# Fitting a minibinder to a ribosomal-protein-alanine N-acetyltransferase

The surface covered by this binder, on a ribosomal-protein-alanine N-acetyltransferase from Desulfovibrionaceae, ran from a helix rich in charged residues, across strands bearing glutamates, to a loop of basic residues and tyrosines. The binder had 63 residues and three helices.

Target sequence: MDYSFEQLGEKDLPELVALEKQCFSHPWGEKEFRLGLERKIFYVFGFTSPDGLLAYCSLHMVAGEAEILNIAVRSDLRRRGLGERLLRLIVQISKKMNIQSMYLEVRVSNLPAQALYRKLGFEQVGMRKKYYPDTGEDALVLRLDVENRESFPSAKEPGA

Starting binder: MSLTRRLYKAFLEALEEAREAGDEEAEEAIYELLKDFKRRGGQRLSPEEKEEYFRRIREVLRR

Structure prediction before any mutation:
Amino acid sequence: MDYSFEQLGEKDLPELVALEKQCFSHPWGEKEFRLGLERKIFYVFGFTSPDGLLAYCSLHMVAGEAEILNIAVRSDLRRRGLGERLLRLIVQISKKMNIQSMYLEVRVSNLPAQALYRKLGFEQVGMRKKYYPDTGEDALVLRLDVENRESFPSAKEPGA
Amino acid sequence: MSLTRRLYKAFLEALEEAREAGDEEAEEAIYELLKDFKRRGGQRLSPEEKEEYFRRIREVLRR
């Protein structure tokens, strides 16, 4: 499947809203996305294709820090590595923008997302009790040290 | 929805409400609150600190 990594803007609002509604029970609407993009309150990056928006990640940046606000992958494309690919690109862009640290919040029950974040080098730095009002669930706060995040692809042991 | 994501939504809704009312002072005040929130640490703020921003947003809109 052919797709491109892009920073999304106002022209992408219909597809952003559609993906948001597919992925979340309490989606943001067009007004929130438009104002956030217009005022540069956050940035949105995603995978675009001729078939529409495949995934997006929203984040904001200030003073050398970034906070991931949301990650969404089209439901029929999940478990194909798109989320991991998107996050790796976000980390690369963040490094080029002189971001030193990235933070995110994740439900304690979301073990697959936690595993992905740890694979990328995020580490737990906090916990917020009863953070999600819908379930009363706790959140983990994870941090990635972007400046010191040096990984080399070591896919196999020597002799592969 | 996380408390942080709820707070961002509240900021954006307040900005829209102020803009629709033509209240430029409220709109600027909400924007300044958001900048302050981000500068002070955003997601890293405690739940109590984040709840303070909800209260401050409401105060601006009720002026």

All structures and outcomes here came from computation, and none was measured in an experiment. A script chose the substitutions and applied them to the running best, initially the starting binder.

## 1. R5L/R44D

Binder R5, in the first helix, formed a salt bridge with target E20 and lay against W28 and N70. Binder loop residue R44 paired with target E65 and contacted Y103 and R128. The mutant ranked lower and could not be placed reliably on the target. Lost charge pairing was a likely cause, though either substitution could have been responsible.

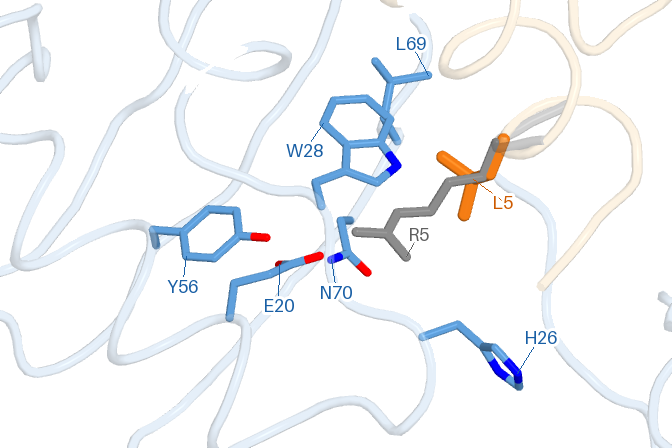
R5L overlaid on the earlier pose, with the old side chain gray, the new one orange, and target residues including E20, W28 and N70 blue. Here and below, any dashes link polar atoms that lie close in one sampled model; the text goes by what most predictions agree on, which may be fewer bonds.

## 2. M1Q/L45F

The binder's terminal M1 rested on target H26, while its loop residue L45 only grazed target R128. The ranking was essentially unchanged, and the starting design stayed. Q1 brushed target F24, R107 and Y132, and F45 remained at the fringe of R128. Elsewhere, binder R5 gained a hydrogen bond while K38 and Q43 lost contacts, changes that may have offset each other.

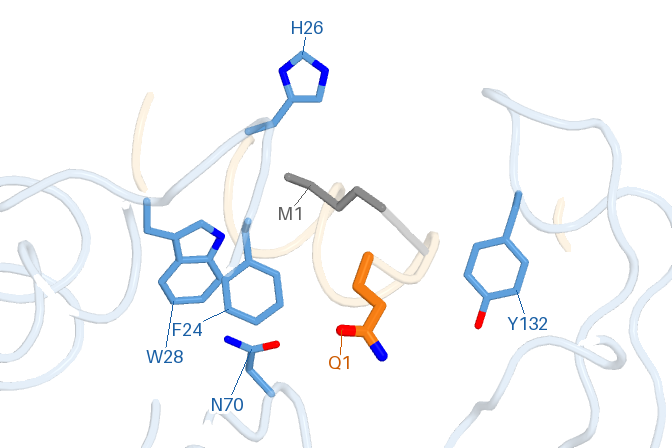
M1Q with target F24, H26 and Y132.

## 3. Q43L/K50L

Binder loop residue Q43 lay against target E67, L104 and E105. K50, in the third helix, made a salt bridge to target E105 and a hydrogen bond to Y131. This mutant ranked about level with the running best and was not kept. L43 added contacts with target Y103 and R128, whereas L50 merely leaned on Y131. Better loop packing may have balanced the loss of lysine's polar interactions.

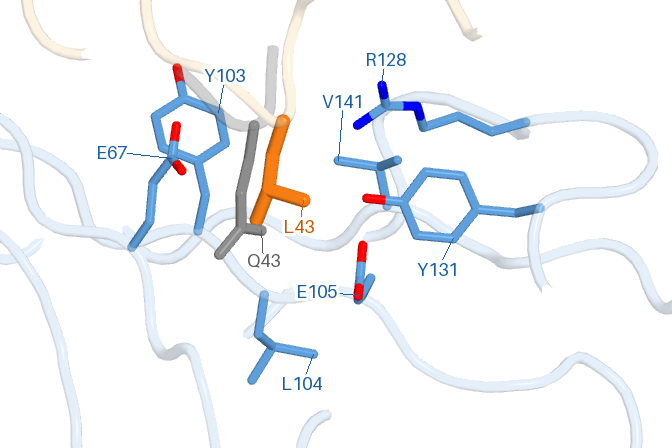
Q43L among target E67, Y103, L104 and E105.

## 4. R5V/L45Q

Valine replaced the binder arginine that reached target E20, W28 and N70, and glutamine replaced the leucine skimming target R128. Predicted affinity fell, and no dependable pose emerged. Valine is short, uncharged and a poor helix former, so it probably could not do arginine's job, although L45Q may also have contributed.

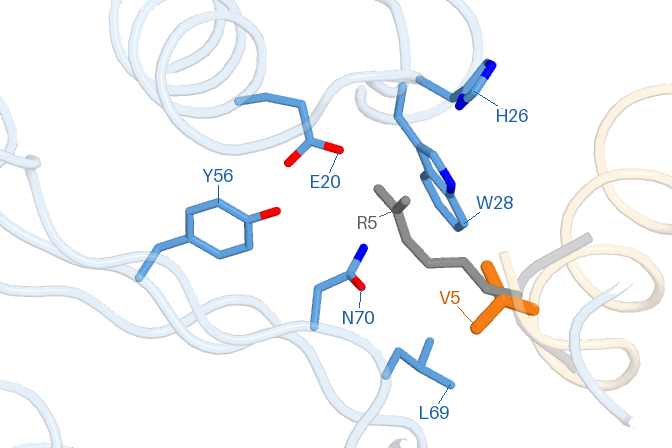
R5V near target E20, W28 and N70.

## 5. R5L/Q43D

Binder R5, the partner of target E20, again became leucine, while Q43, beside target E67 and E105, became aspartate. The mutant was predicted to bind worse, and its position on the target was uncertain. Besides removing a salt bridge, the pair would have put an acid among glutamates, which plausibly added repulsion.

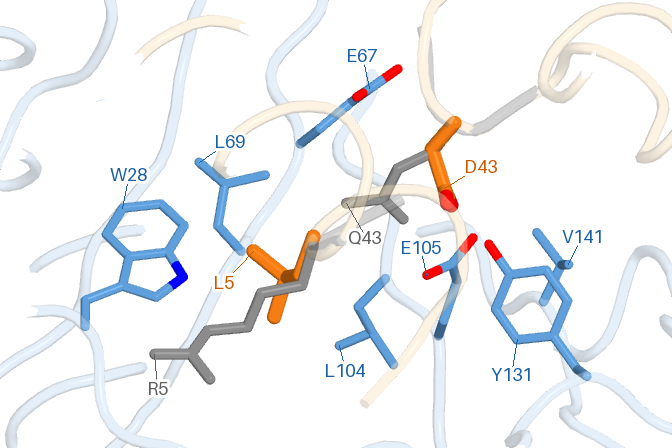
Q43D and R5L overlaid on the earlier pose, with target W28, E67 and E105.

## 6. R6N/R44N

Asparagine replaced both binder R6, which lay on target P133, and R44, which engaged target E65, Y103 and R128. The result ranked worse, with no trustworthy pose to inspect. Asparagine lacks arginine's reach and charge, so losing the E65 salt bridge was a reasonable suspect, but the effect of R6N could not be separated.

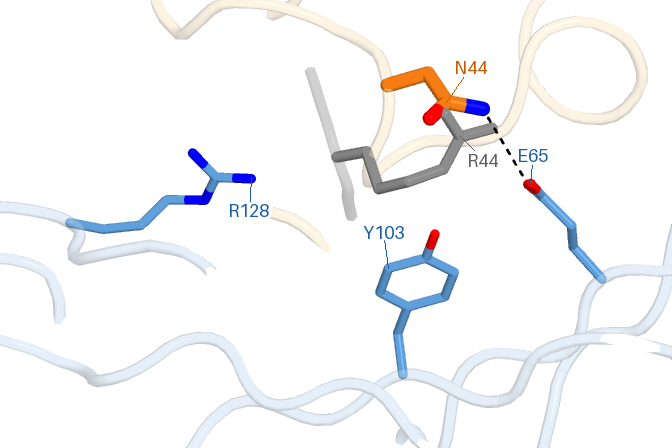
R44N with target E65, Y103 and R128.

## 7. Q43L/P47N

Leucine was tried again at binder Q43, against target E67, L104 and E105, now with a substitution at P47, which touched target R128 from the third helix. The mutant ranked higher and became the running best.

L43 kept the backbone hydrogen bond to target E67 and extended its packing to Y103. N47 contacted target R128 and Y131 and hydrogen-bonded to the backbone of K129. A snugger fit on the strands and a polar link to the loop could both have helped, as neither substitution was tested alone.

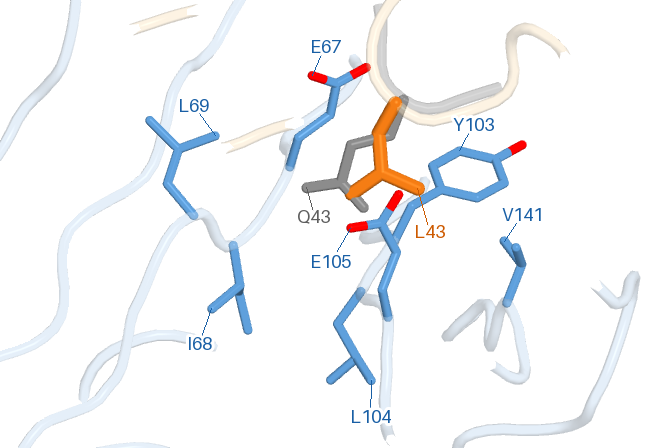
Q43L against target E67, Y103, L104 and E105.

## 8. L15K/E20M

In the binder's first helix, L15 sat against target L35, and the binder's own E20 paired with target K31. Predicted affinity fell sharply. K15 ended up near the similarly charged target R39, and M20 found no stable partner. Binder R19 also lost its salt bridge to target E38. The likely trouble was disrupted charge matching along this target helix.

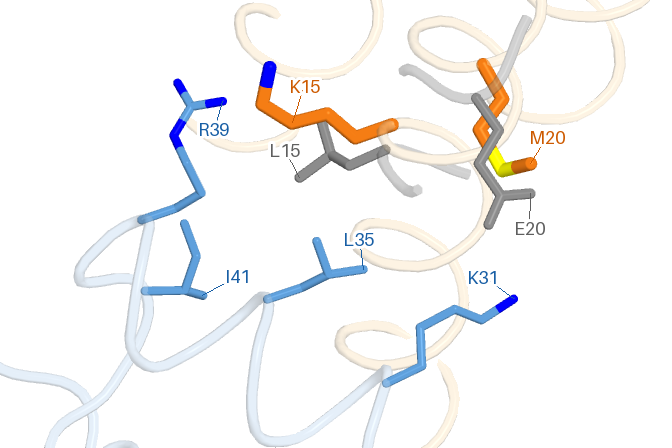
L15K and E20M with target K31, L35 and R39.

## 9. M1L/L45N

Binder M1 lay on target H26, and L45 by now made a backbone hydrogen bond to target R128. This mutant ranked lower. L1 made only glancing contacts around H26, while N45 preserved the backbone bond and binder R44 gained a hydrogen bond to target Y103. Looser terminal packing may have mattered, but the contacts gave no clear explanation.

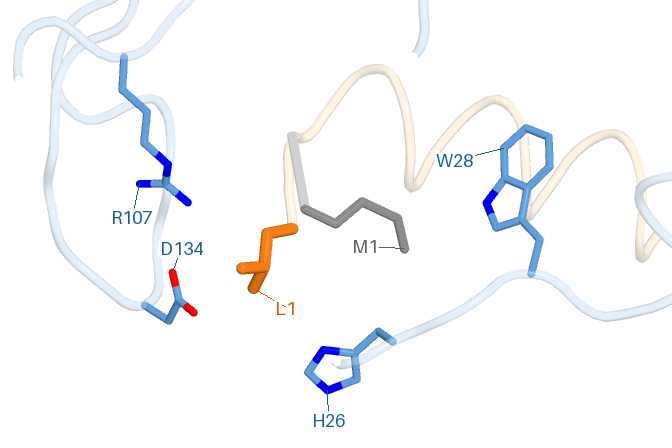
M1L near target H26, W28 and R107.

## 10. R5L/L43R

Here the binder exchanged the arginine paired with target E20 for leucine, and the leucine lying on target E67, Y103, L104 and E105 for arginine. It ranked far worse and had no convincing placement. Arginine might seem suited to the glutamates near position 43, but it either fitted poorly or failed to compensate for losing R5.

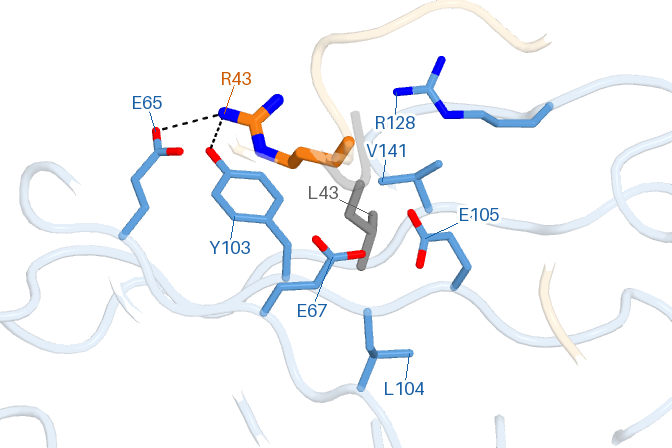
L43R among target E65, E67, Y103 and E105.

## 11. S2D/L3M

Near the binder's amino terminus, S2 touched target Y131 and Y132, and L3 rested on Y131. The mutant was predicted to bind worse. Both new residues retained those contacts, and M3 added a backbone hydrogen bond to Y131, but D2 sat close to target E105. Repulsion between the acids may have outweighed any gains.

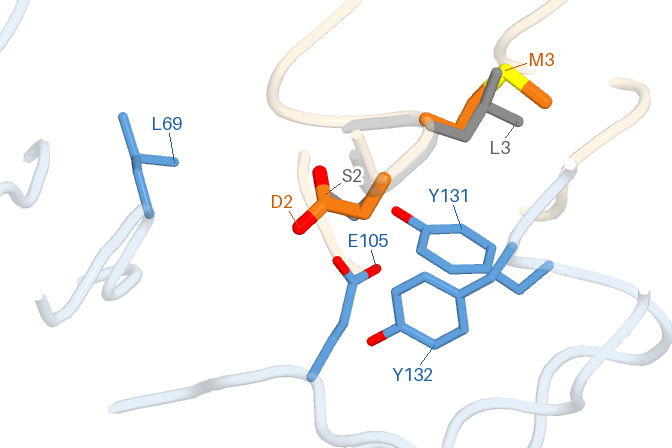
S2D and L3M beside target E105, Y131 and Y132.

## 12. K9H/K50R

Binder K9 lay across target W28 and paired with E32. Binder K50 bonded to target E105 and Y131, close to the positive R128. The mutant ranked much lower. H9 kept the packing without the salt bridge, and R50 kept its salt bridge without the Y131 hydrogen bond. Binder N47 also lost its bond to target K129. These polar losses together probably accounted for the drop.

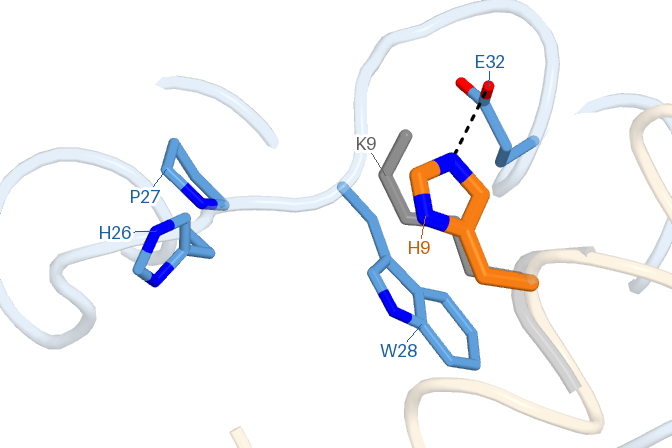
K9H with target P27, W28 and E32.

## 13. G42F/L45K

In the binder's loop, G42 scarcely reached target E67, and L45 made a backbone hydrogen bond to target R128. Predicted affinity fell steeply. F42 gained contacts with target H60 and E67, but K45 lost the backbone bond. Glycine may have allowed a loop shape that phenylalanine resisted, or lysine may have been unwelcome beside R128.

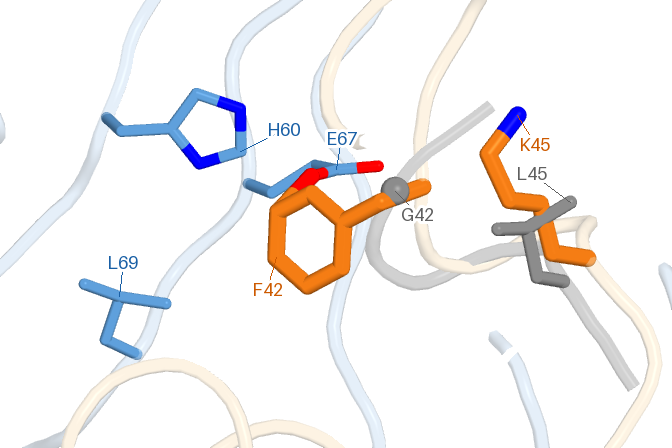
G42F and L45K with target H60, E67 and L69.

## 14. E13Q/K38N

Binder E13 sat near another acid, target E32. K38, in the second helix, lay on target H60 and hydrogen-bonded to the backbone of I41. The mutant ranked better, and both substitutions were carried forward.

Q13 now hydrogen-bonded to target E32, and N38 stayed against H60. The I41 bond disappeared, as did the hydrogen bond from binder Y8 to H60 and the salt bridge from binder K9 to E32. Turning a repulsion into a hydrogen bond was an attractive explanation, though K38N may have shared the credit.

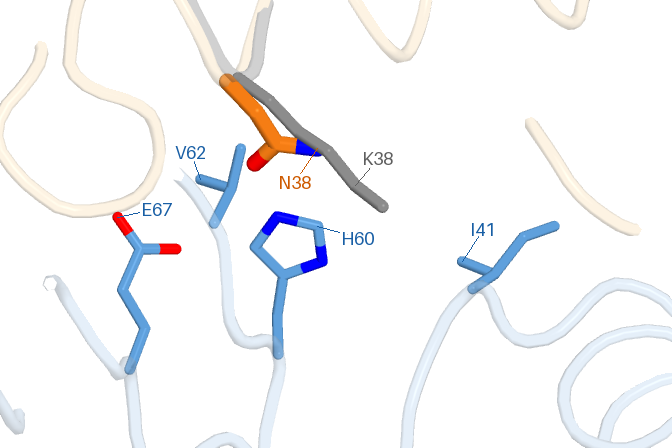
K38N near target I41 and H60.

## 15. L3Y/Y8M

Binder L3 contacted target Y131, while Y8 nestled among target W28, I41, H60 and L69. This pair was predicted to bind far worse. Y3 still lay on Y131, but M8 reached only W28 and H60. Flexible methionine probably filled this largely hydrophobic site less well than a broad ring, although a cost from L3Y could not be excluded.

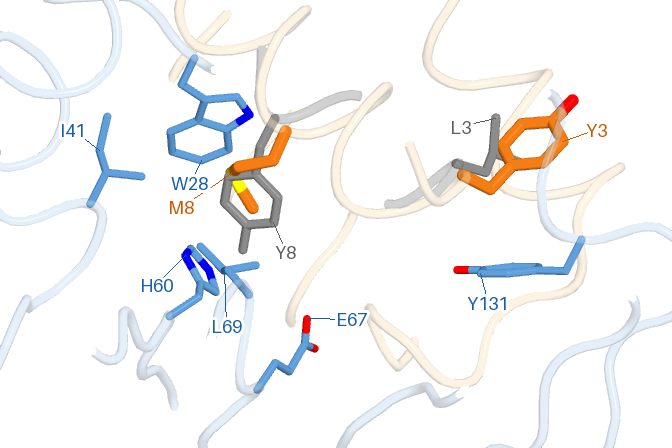
Y8M and L3Y with target W28, I41, H60, L69 and Y131.

## 16. Y31F/G41Y

Binder Y31, in the second helix, leaned on target R39, and binder loop residue G41 lay at the edge of target E67. The mutant ranked far lower, and no reliable complex was modelled. A bulky ring in place of glycine may have distorted the loop, but the missing hydroxyl at position 31 could also have mattered.

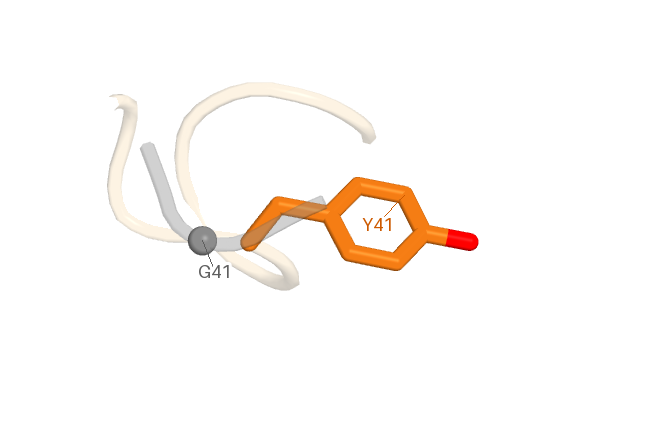
G41Y overlaid on the earlier pose, with no target residue near enough to be drawn.

## 17. Y31E/N47K

The binder tyrosine against target R39 became glutamate, and N47, which bonded to the backbone of target K129 and touched Y131, became lysine. Predicted affinity rose, making this the running best.

Binder E31 formed a salt bridge with R39, and K47 hydrogen-bonded to the backbone of target K130. An acid plausibly suited the arginine better than a ring did, while lysine could still donate a hydrogen bond to the target loop. Their separate contributions remained unknown.

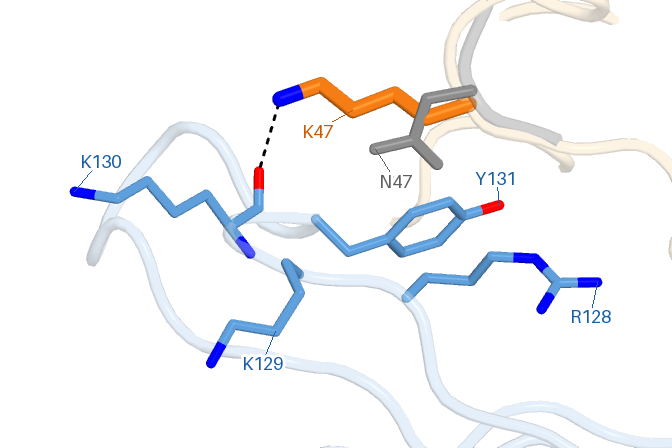
N47K beside target R128, K129, K130 and Y131.

## 18. L3A/R44Y

Binder L3 rested on target Y131, and R44 paired with target E65 while hydrogen-bonding to Y103 and, through the backbone, R128. The mutant ranked much worse and could not be positioned with any certainty. Alanine would have offered less packing surface and tyrosine no salt bridge, so both could have contributed.

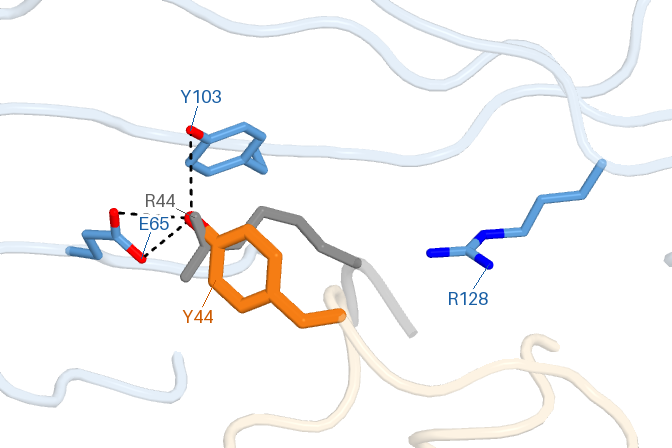
R44Y with target E65, Y103 and R128.

## What this target wants from a binder

The overall best was mutant 17, carrying E13Q/Y31E/K38N/Q43L/P47K relative to the start. It ranked far higher than the starting binder, and its interface was predicted with confidence.

Final binder: MSLTRRLYKAFLQALEEAREAGDEEAEEAIEELLKDFNRRGGLRLSKEEKEEYFRRIREVLRR

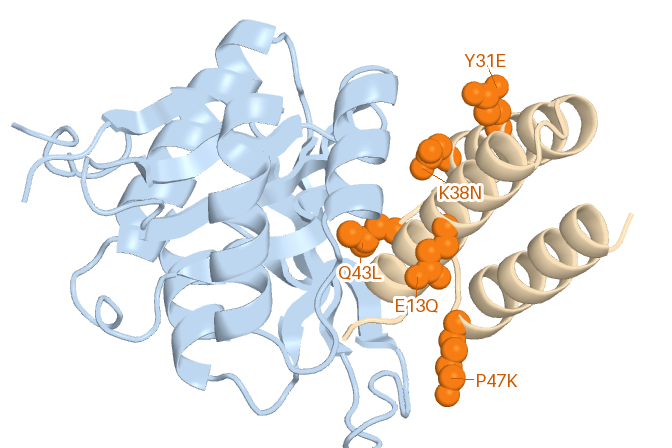
The final complex, with the target pale blue, the binder pale orange, and side chains that differ from the start as orange spheres.

The predictions favored a first helix with an aromatic ring at binder position 8 and leucine at 12 around target W28, and with L3 and the hydrogen-bonding T4 against target Y131. They also favored binder R5, R44 and K50 facing target E20, E65 and E105, respectively. Every mutant lacking R5 or R44 lost its reliable pose, though each carried another substitution as well.

Along the target's charged helix, the preferred pattern was binder acids at 20, 27 and 31 facing target K31 and R39, binder R19 facing target E38, and a neutral amide at 13 beside target E32. Farther along, the best design placed asparagine at 38 on target H60, leucine at 43 against the strands, and a hydrogen-bond donor at 47 toward the target loop's backbone.

With the caution that all substitutions came in pairs, the predictions argued against an acid at binder position 2 near target E105, a base at 15 near target R39, and bulky rings in place of the binder's loop glycines at 41 and 42.